Recognition of a Rap1a/Tai family immunity protein by a minibinder

The target was a Rap1a/Tai family immunity protein from Pluralibacter gergoviae. Its site was a partly hydrophobic helical surface, bordered by loops and charged side chains.

Target sequence: MKLLPATLFAAATMTLSASAIAVDEGSNLLRDPNSLSRNDIQISGEKFLHAWLSKDDGQERLKANMYLMGVMDATEGREWCSYRRAKPGSLREAVYAFFEQLPQQRWAEPAAALIKEALMQELPCTK

Starting binder, 65 residues: MSEEDIKELEEIKEQFKERFFDFIRENNISNEDDLIAVYGSFYRNFYVYLYEKFGPEVIEYLFSS

Backbone model:
């Protein structure tokens, strides 16, 4: 995992140029890339998992993987430790296994919190 | 990806980074779980933007060592 994706916290200047893309709500995840709202914080584990397991929509799976990568980058070294000990691929498998065992009653919980919990269980920080 | 595309991508990354921190500040997002969710949503949206702009080869560039 490289900080190149993490340094993708870049500001966008292409918002108006991407209006045609953002206007098509049904063809991208939800919003244009520059149009975050407070509702974007509350994506559920169920919505995340549904996108991640999309059989016929590789773009949805890739979007879910990028969401997961963002959560991993935001929590690495604090909640779980660390990319030095595990590759992103094995971390993704651990998160998947966590969701497989997750009771359906918990699927409405925020996806970011669930992913954090999965990573904390897989690779707890020793200190 | 061409040298000019890479240069443009790096400029876009800096601009997205500024927008990301502005969003956090403007919405007073200080709860750690909320910040984590914003990271996830921002990565997803940024990828969509890059993919639409540069096409699938941006994936190879972003994940190459």
């Amino acid at each position: 995992m490289k900080l190149l994706p993490a340094t993708l916290f870049a500001a966008a200047t292409m918002t108006l140029s991407a209006s045609a893309i953002a206007v098509d709500e049904g063809s991208n995840l939800l919003r244009d890339p520059n149009s975050l709202s407070r509702n974007d914080i509350q994506i559920s584990g169920e919505k995340f998992l549904h996108a991640w397991l999309s059989k016929d929509d590789g773009q949805e799976r890739l979007k879910a993987n990028m969401y997961l990568m963002g959560v991993m980058d935001a929590t690495e070294g604090r909640e779980w430790c660390s990319y030095r000990r595990a590759k992103p691929g094995s971390l993704r498998e651990a998160v998947y296994a966590f969701f497989e065992q997750l009771p359906q009653q918990r699927w409405a919980e925020p996806a970011a919190a669930l992913i954090k919990e999965a990573l904390m269980q897989e690779l707890p920080c020793t200190k | 990806m061409s040298e000019e595309d890479i240069k443009e991508l790096e400029e876009i990354k800096e601009q997205f980074k500024e927008r990301f921190f502005d969003f956090i500040r403007e919405n007073n997002i200080s709860n750690e779980d909320d910040l984590i969710a914003v990271y996830g949503s921002f990565y997803r949206n940024f990828y969509v933007y890059l993919y639409e702009k540069f096409g699938p080869e941006v994936i190879e560039y972003l994940f190459s060592s």

The binder's second helix supplied most of the starting interface, with help from the first and third. Each mutant was made from the best design so far, called the current lead, and compared with it. All structures and binding effects were computed rather than measured, and could be mistaken.

1. The first mutant was V38A/F46Y. The predicted verdict was a binder about equivalent to the start, which remained the current lead. In the binder's second helix, Ala38 still reached target Ile41 as valine had, while Tyr46 met target Leu30 where phenylalanine had lacked a consistent partner. The added contact brought no evident net benefit, although the two mutations could have offset each other.

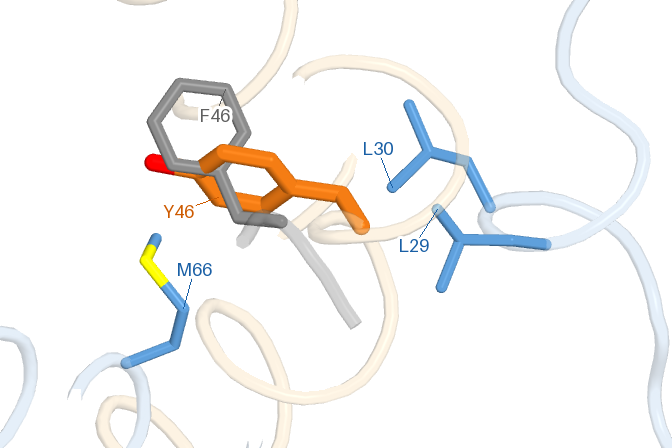
F46Y near target Leu29, Leu30 and Met66, with the old side chain in gray, the new one in orange and target residues in blue. The close-ups each come from a single predicted structure, whose polar contacts are dashed; the discussion ignores those that don't recur across predictions.

2. With Y43M in place, the target was predicted to be engaged worse than by the current lead. Tyr43, midway along the binder's second helix, had lain against target Met66, Met69, Gly70 and Asp73 and hydrogen-bonded to that aspartate. Methionine retained only Gly70. A flexible chain was probably a poor substitute for a flat ring that covered the surface over a glycine and offered a hydroxyl to the carboxylate beyond.

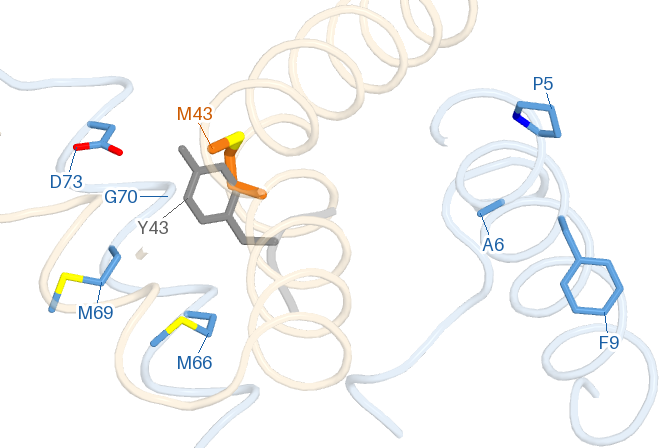
Y43M beside target Met66, Met69, Gly70 and Asp73.

3. Next came Y47L. Relative to the current lead, predicted affinity was lowered. One turn beyond binder Tyr43, Tyr47 had spanned target Leu62 and Met66, whereas leucine reached only Met66. The binder shifted, and its Tyr39 replaced its Tyr43 as hydrogen-bond partner of target Asp73. Hydrophobicity without the ring's reach appeared insufficient.

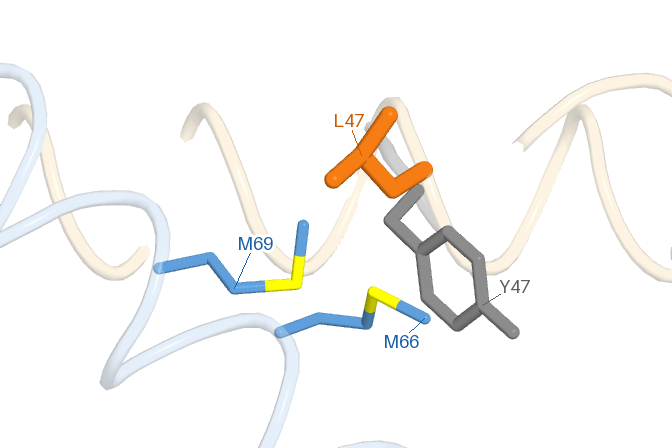
Y47L beside target Met66 and Met69.

4. With Y47E, the binder was predicted to grip the target far worse than the current lead did. Glutamate kept the tyrosine's contacts with target Leu62 and Met66 and added Lys63, but formed no salt bridge. The likely penalty was the removal of water from a carboxylate held against nonpolar side chains, which could offer it little in return.

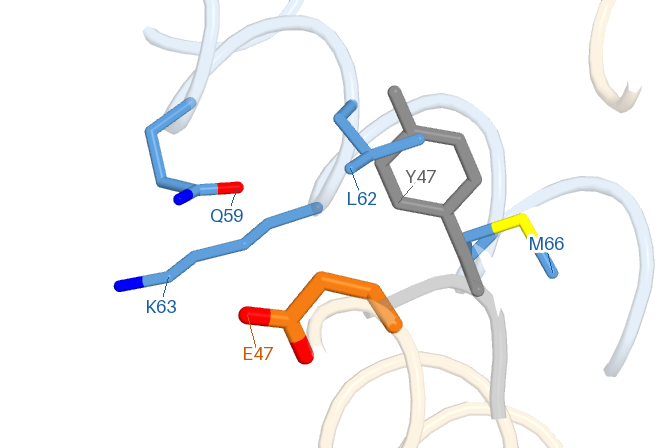
Y47E among target Gln59, Leu62, Lys63 and Met66.

5. There was reason to expect that Y49R made binding much weaker than that of the current lead. Tyr49 of the binder's second helix had rested on target Pro33, and arginine found no lasting partner. Aromatic rings pair well with proline, but this small loss hardly explained so large an effect. The tyrosine may also have supported the binder's own fold.

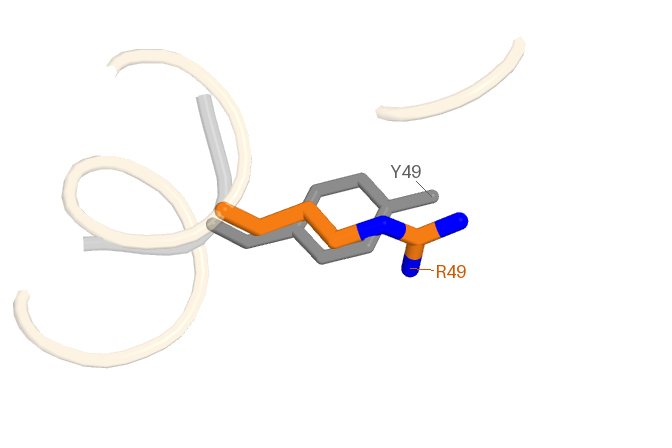
Y49R, with no target residue close enough to be drawn.

6. For the N27S/E52M mutant, the computed verdict was a severely impaired binder relative to the current lead. Ser27, in the binder's first helix, preserved the backbone hydrogen bond to target Arg38. Met52, in the second, only grazed target Gln59, where glutamate had made no stable contact. These contacts did not explain the decline, and neither mutation could be singled out.

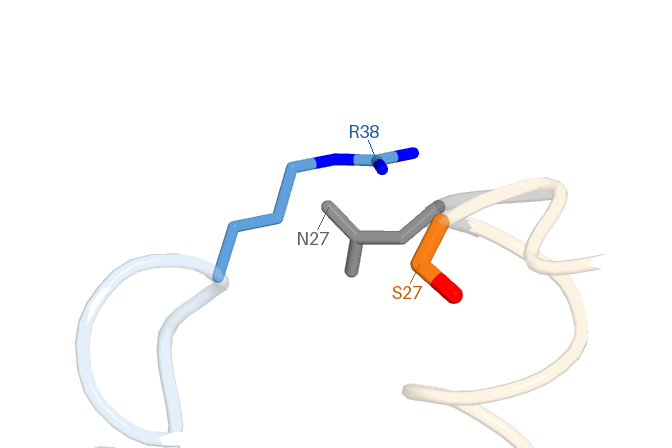
N27S beside target Arg38.

7. With K17R in place, the modelled target was engaged about as well as by the current lead, and the mutation was not kept. Lys17 of the binder's first helix had had no regular partner. Arginine reached target Leu4, and binder Phe21 and Tyr39 met target Leu3, while contacts with target Asn34 and Ser37 lapsed. The shift seemed to trade one peripheral attachment for another.

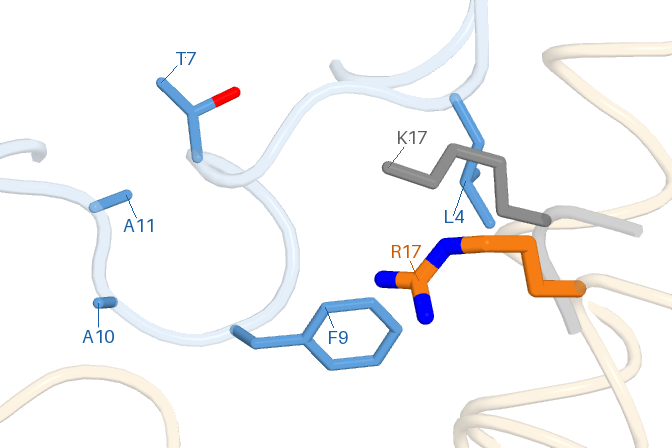
K17R near target Leu4, Thr7 and Phe9.

8. The next case was I12A. Relative to the current lead, predicted affinity was raised, and this mutant took its place. Ile12 of the binder's first helix had made no persistent target contact, and alanine merely brushed target Ile21. In the shifted complex, binder Asp33 gained a backbone hydrogen bond to target Gln42, and binder Tyr47 reached target Gln59. The benefit was probably indirect, with the smaller side chain letting the helices settle differently.

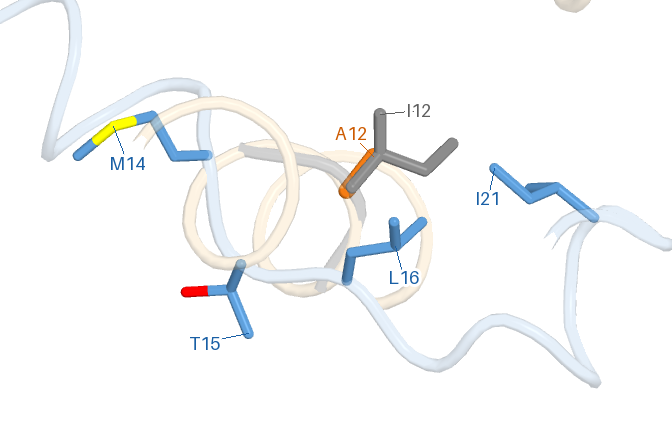
I12A near target Met14, Thr15, Leu16 and Ile21.

9. With F16Y/D34E, the binder was predicted to grip the target better, and both mutations joined I12A in the current lead. In the binder's first helix, Tyr16 gave up the contact that phenylalanine had made with target Leu30. In the second, Glu34 exchanged the aspartate's hydrogen bond to target Gln42 for a salt bridge with target Arg38 and contact with target Ile41. An extra methylene plausibly brought the charge within reach of the arginine, but neither mutation was tested alone.

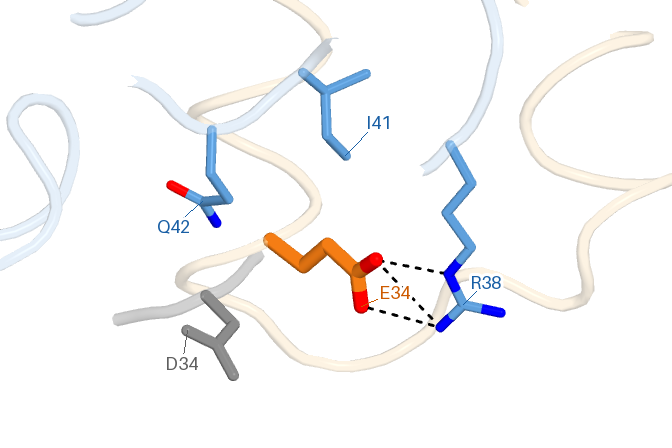
D34E beside target Arg38, Ile41 and Gln42.

10. G40A was expected to make binding neither stronger nor weaker, and the current lead stood. Gly40 of the binder's second helix had only skimmed target Met66, Tyr67, Gly70 and Val71. The new methyl group settled against the last three, but binder Ile36 lost target Ala112 and Lys116. There was apparently room for alanine, with the closer local fit perhaps paid for elsewhere.

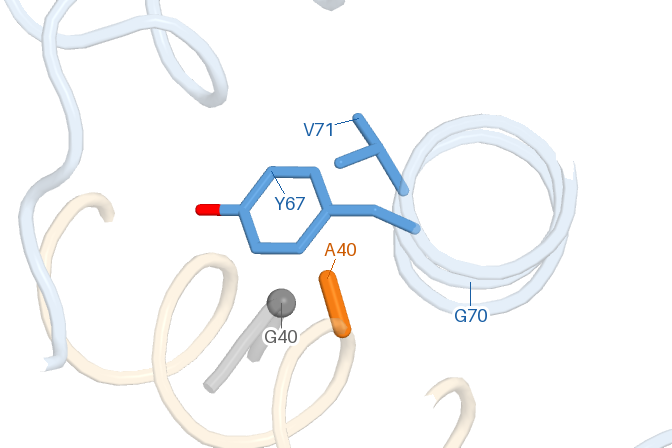
G40A facing target Tyr67, Gly70 and Val71.

11. For R44M, the predicted verdict was an impaired binder compared with the current lead. Arg44 of the binder's second helix had lain along target Lys63 and Tyr67. Methionine kept both and added target Leu29, Leu30 and Met66, so local packing did not explain the result. Arginine had paired with target Asp40 in the starting complex, suggesting that its charged tip suited this neighborhood. Contacts lost by binder Phe23 and Ile36 may also have mattered.

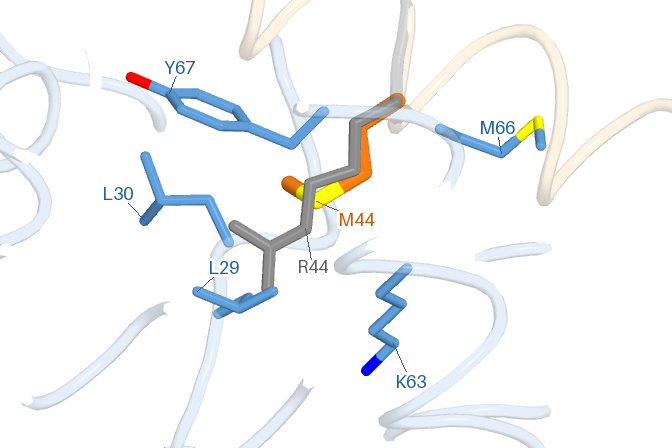
R44M among target Leu29, Leu30, Lys63, Met66 and Tyr67.

12. With D22M in place, the target was predicted to be engaged as well as by the current lead, which was retained. Neither aspartate nor methionine at this position in the binder's first helix held a target contact, and the rest of the interface was unchanged. The charge there seemed to matter little for recognition.

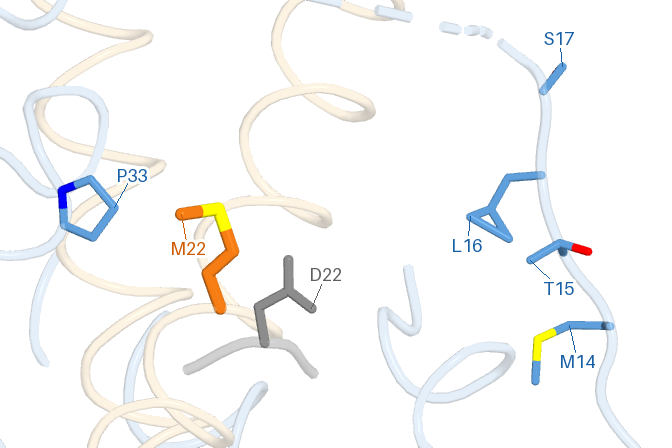
D22M with target Met14, Leu16 and Pro33.

13. Y43A was considered next. Relative to the current lead, computed affinity was sharply lowered. Binder Tyr43 had by then touched target Leu4 and Phe9 as well as Met66, Met69, Gly70 and its hydrogen-bond partner Asp73. Alanine scarcely reached target Gly70. Together with the earlier methionine mutant, this suggested that the tyrosine anchored the interface, although the contributions of ring and hydroxyl were not separated.

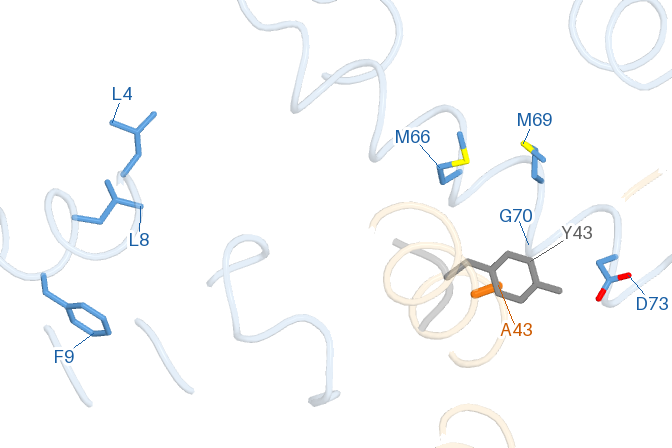
Y43A among target Leu4, Phe9, Met66, Met69, Gly70 and Asp73.

14. With Y61R, the modelled binder gripped the target far worse than the current lead did. Neither residue at this position in the binder's third helix made sustained contact with the target, so direct interactions offered no explanation. Elsewhere, binder Tyr39, Tyr43 and Ile59 lost target Phe9, Leu4 and Leu62, respectively. Replacing a ring with a charge may have disturbed the packing that held the binder's helices in position.

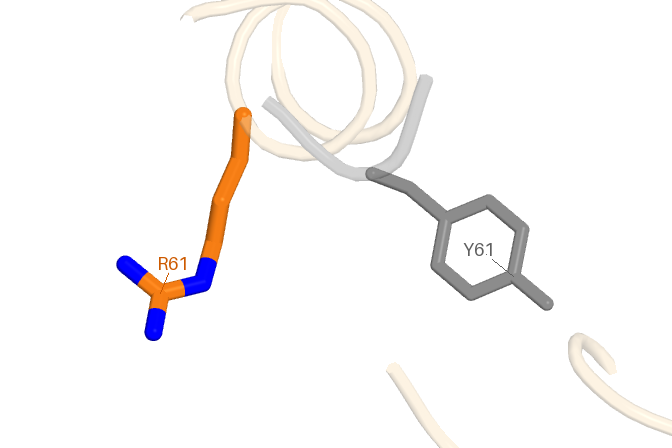
Y61R, with no target residue near enough to appear.

15. There was reason to expect that Y16S/I59H made binding weaker than that of the current lead. Ser16 in the binder's first helix lightly touched target Pro33 and Asn34, where tyrosine had had no firm partner. His59 in the third helix stayed against target Leu62, as isoleucine had. A polar imidazole may have suited that leucine less well, or the lost tyrosine may have left a gap within the binder. The double mutation left both possibilities open.

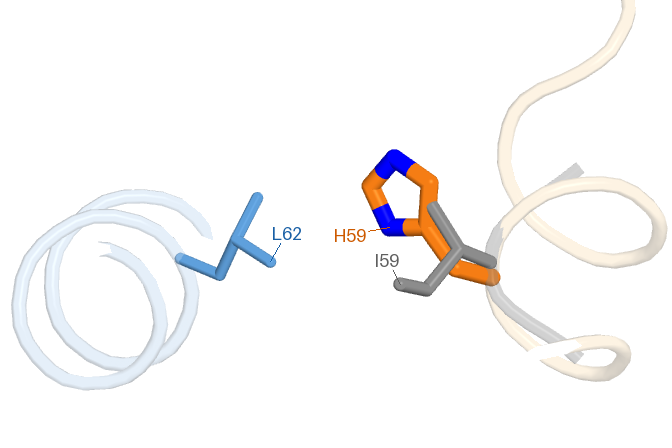
I59H beside target Leu62.

16. The verdict predicted for F23Q was an impaired binder, and the current lead stayed. Phe23 of the binder's first helix had covered target Leu36, Ser37 and Ile41, of which glutamine kept only Leu36. Binder Ser41 also lost its hydrogen bond to the backbone of target Ile41. A polar amide was presumably less able than a broad ring to cover this largely nonpolar patch.

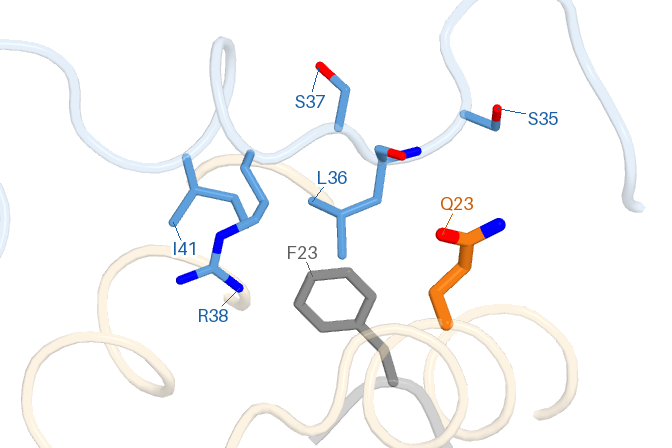
F23Q beside target Leu36, Ser37, Arg38 and Ile41.

17. With E32R in place, the target was predicted to be engaged better than by the current lead, and the mutation was carried forward. Glu32, at the start of the binder's second helix, had sat close to the like charge of target Glu79. Arginine formed a salt bridge with that residue, hydrogen-bonded to the backbone of target Ala74 and lay against target Arg78. Turning repulsion into attraction apparently outweighed the nearness of the two positive charges.

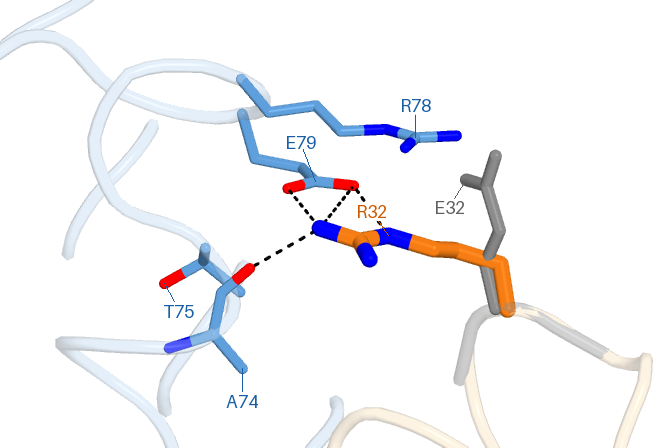
E32R among target Ala74, Thr75, Arg78 and Glu79.

18. Then came S41Y/N45D, both in the binder's second helix. Relative to the current lead, predicted affinity was lowered. Binder Tyr41 still touched target Leu36 and Ile41 but lacked the serine's hydrogen bond to the latter's backbone. Binder Asp45 exchanged the asparagine's glancing contact with target Leu36 for one with target Leu29. The bulky ring may have displaced the helix, since binder Glu34 and Ala37 left target Ile41 and binder Tyr43 lost its hydrogen bond to target Asp73. The new charge could also have contributed.

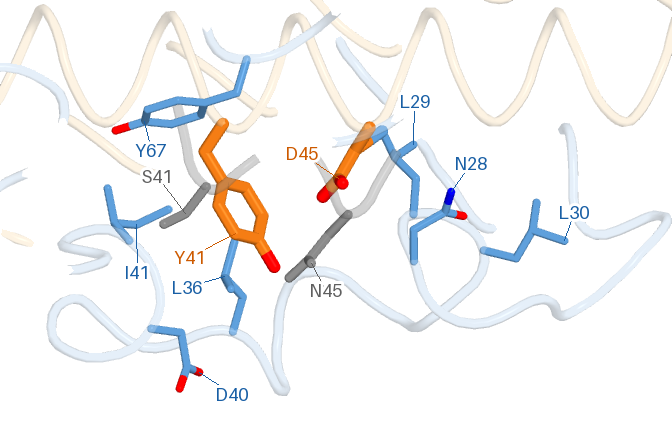
S41Y/N45D near target Leu29, Leu36, Asp40, Ile41 and Tyr67.

19. With N31D/S41Y, the binder was expected to grip the target far worse than the current lead did. Binder position 31, in a loop, had no consistent target contact before or after. Binder Tyr41 again kept the serine's packing partners but not its hydrogen bond, and the same losses recurred at binder Glu34, Ala37 and Tyr43. The repetition cast suspicion on S41Y without isolating it, and the contacts did not explain why this pair fared so poorly.

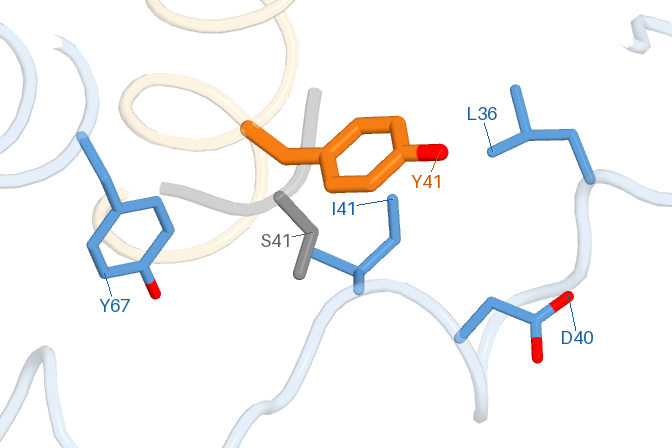
S41Y among target Leu36, Asp40, Ile41 and Tyr67.

The best design overall was mutant 17, which carried I12A/F16Y/E32R/D34E. It was predicted to bind far better than the start, and its interface was modelled with confidence.

Final binder: MSEEDIKELEEAKEQYKERFFDFIRENNISNRDELIAVYGSFYRNFYVYLYEKFGPEVIEYLFSS

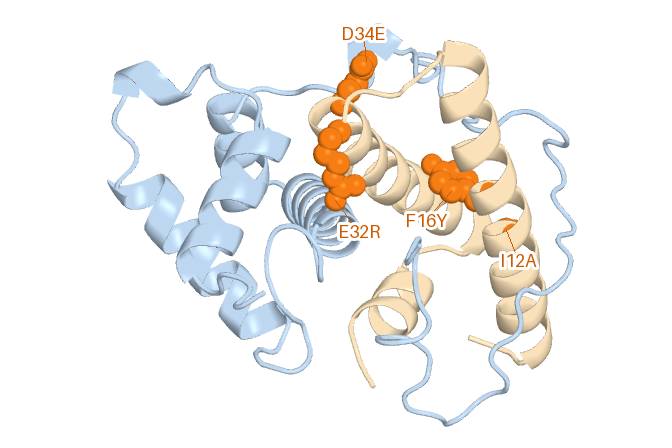
The final complex, with the target in pale blue, the binder in pale orange and side chains that differ from the start as orange spheres.

For this target, the predictions favored an aromatic center. Binder Tyr43 covered the surface around target Met66, Met69 and Gly70 while hydrogen-bonding to target Asp73, and binder Tyr47 spanned target Leu62 and Met66. Binder Phe23 covered target Leu36 and Ile41. Every nonaromatic replacement tried at these positions lowered predicted affinity. Where the binder's second helix ran close to the target, small residues appeared suitable: glycine or alanine at position 40 and, on the evidence of double mutants only, a hydrogen-bonding serine rather than tyrosine at 41.

Around that center, the predictions favored long charged side chains. These were binder Arg32 opposite target Glu79, arginine over methionine at binder position 44, and binder Glu34 opposite target Arg38, the last supported only in company with F16Y. Away from the main interface, they favored alanine over isoleucine at binder position 12 and strongly disfavored arginine in place of binder Tyr49 or Tyr61. They also argued against putting a carboxylate on the nonpolar patch at target Leu62 and Met66, and against assuming that added contacts alone would strengthen binding.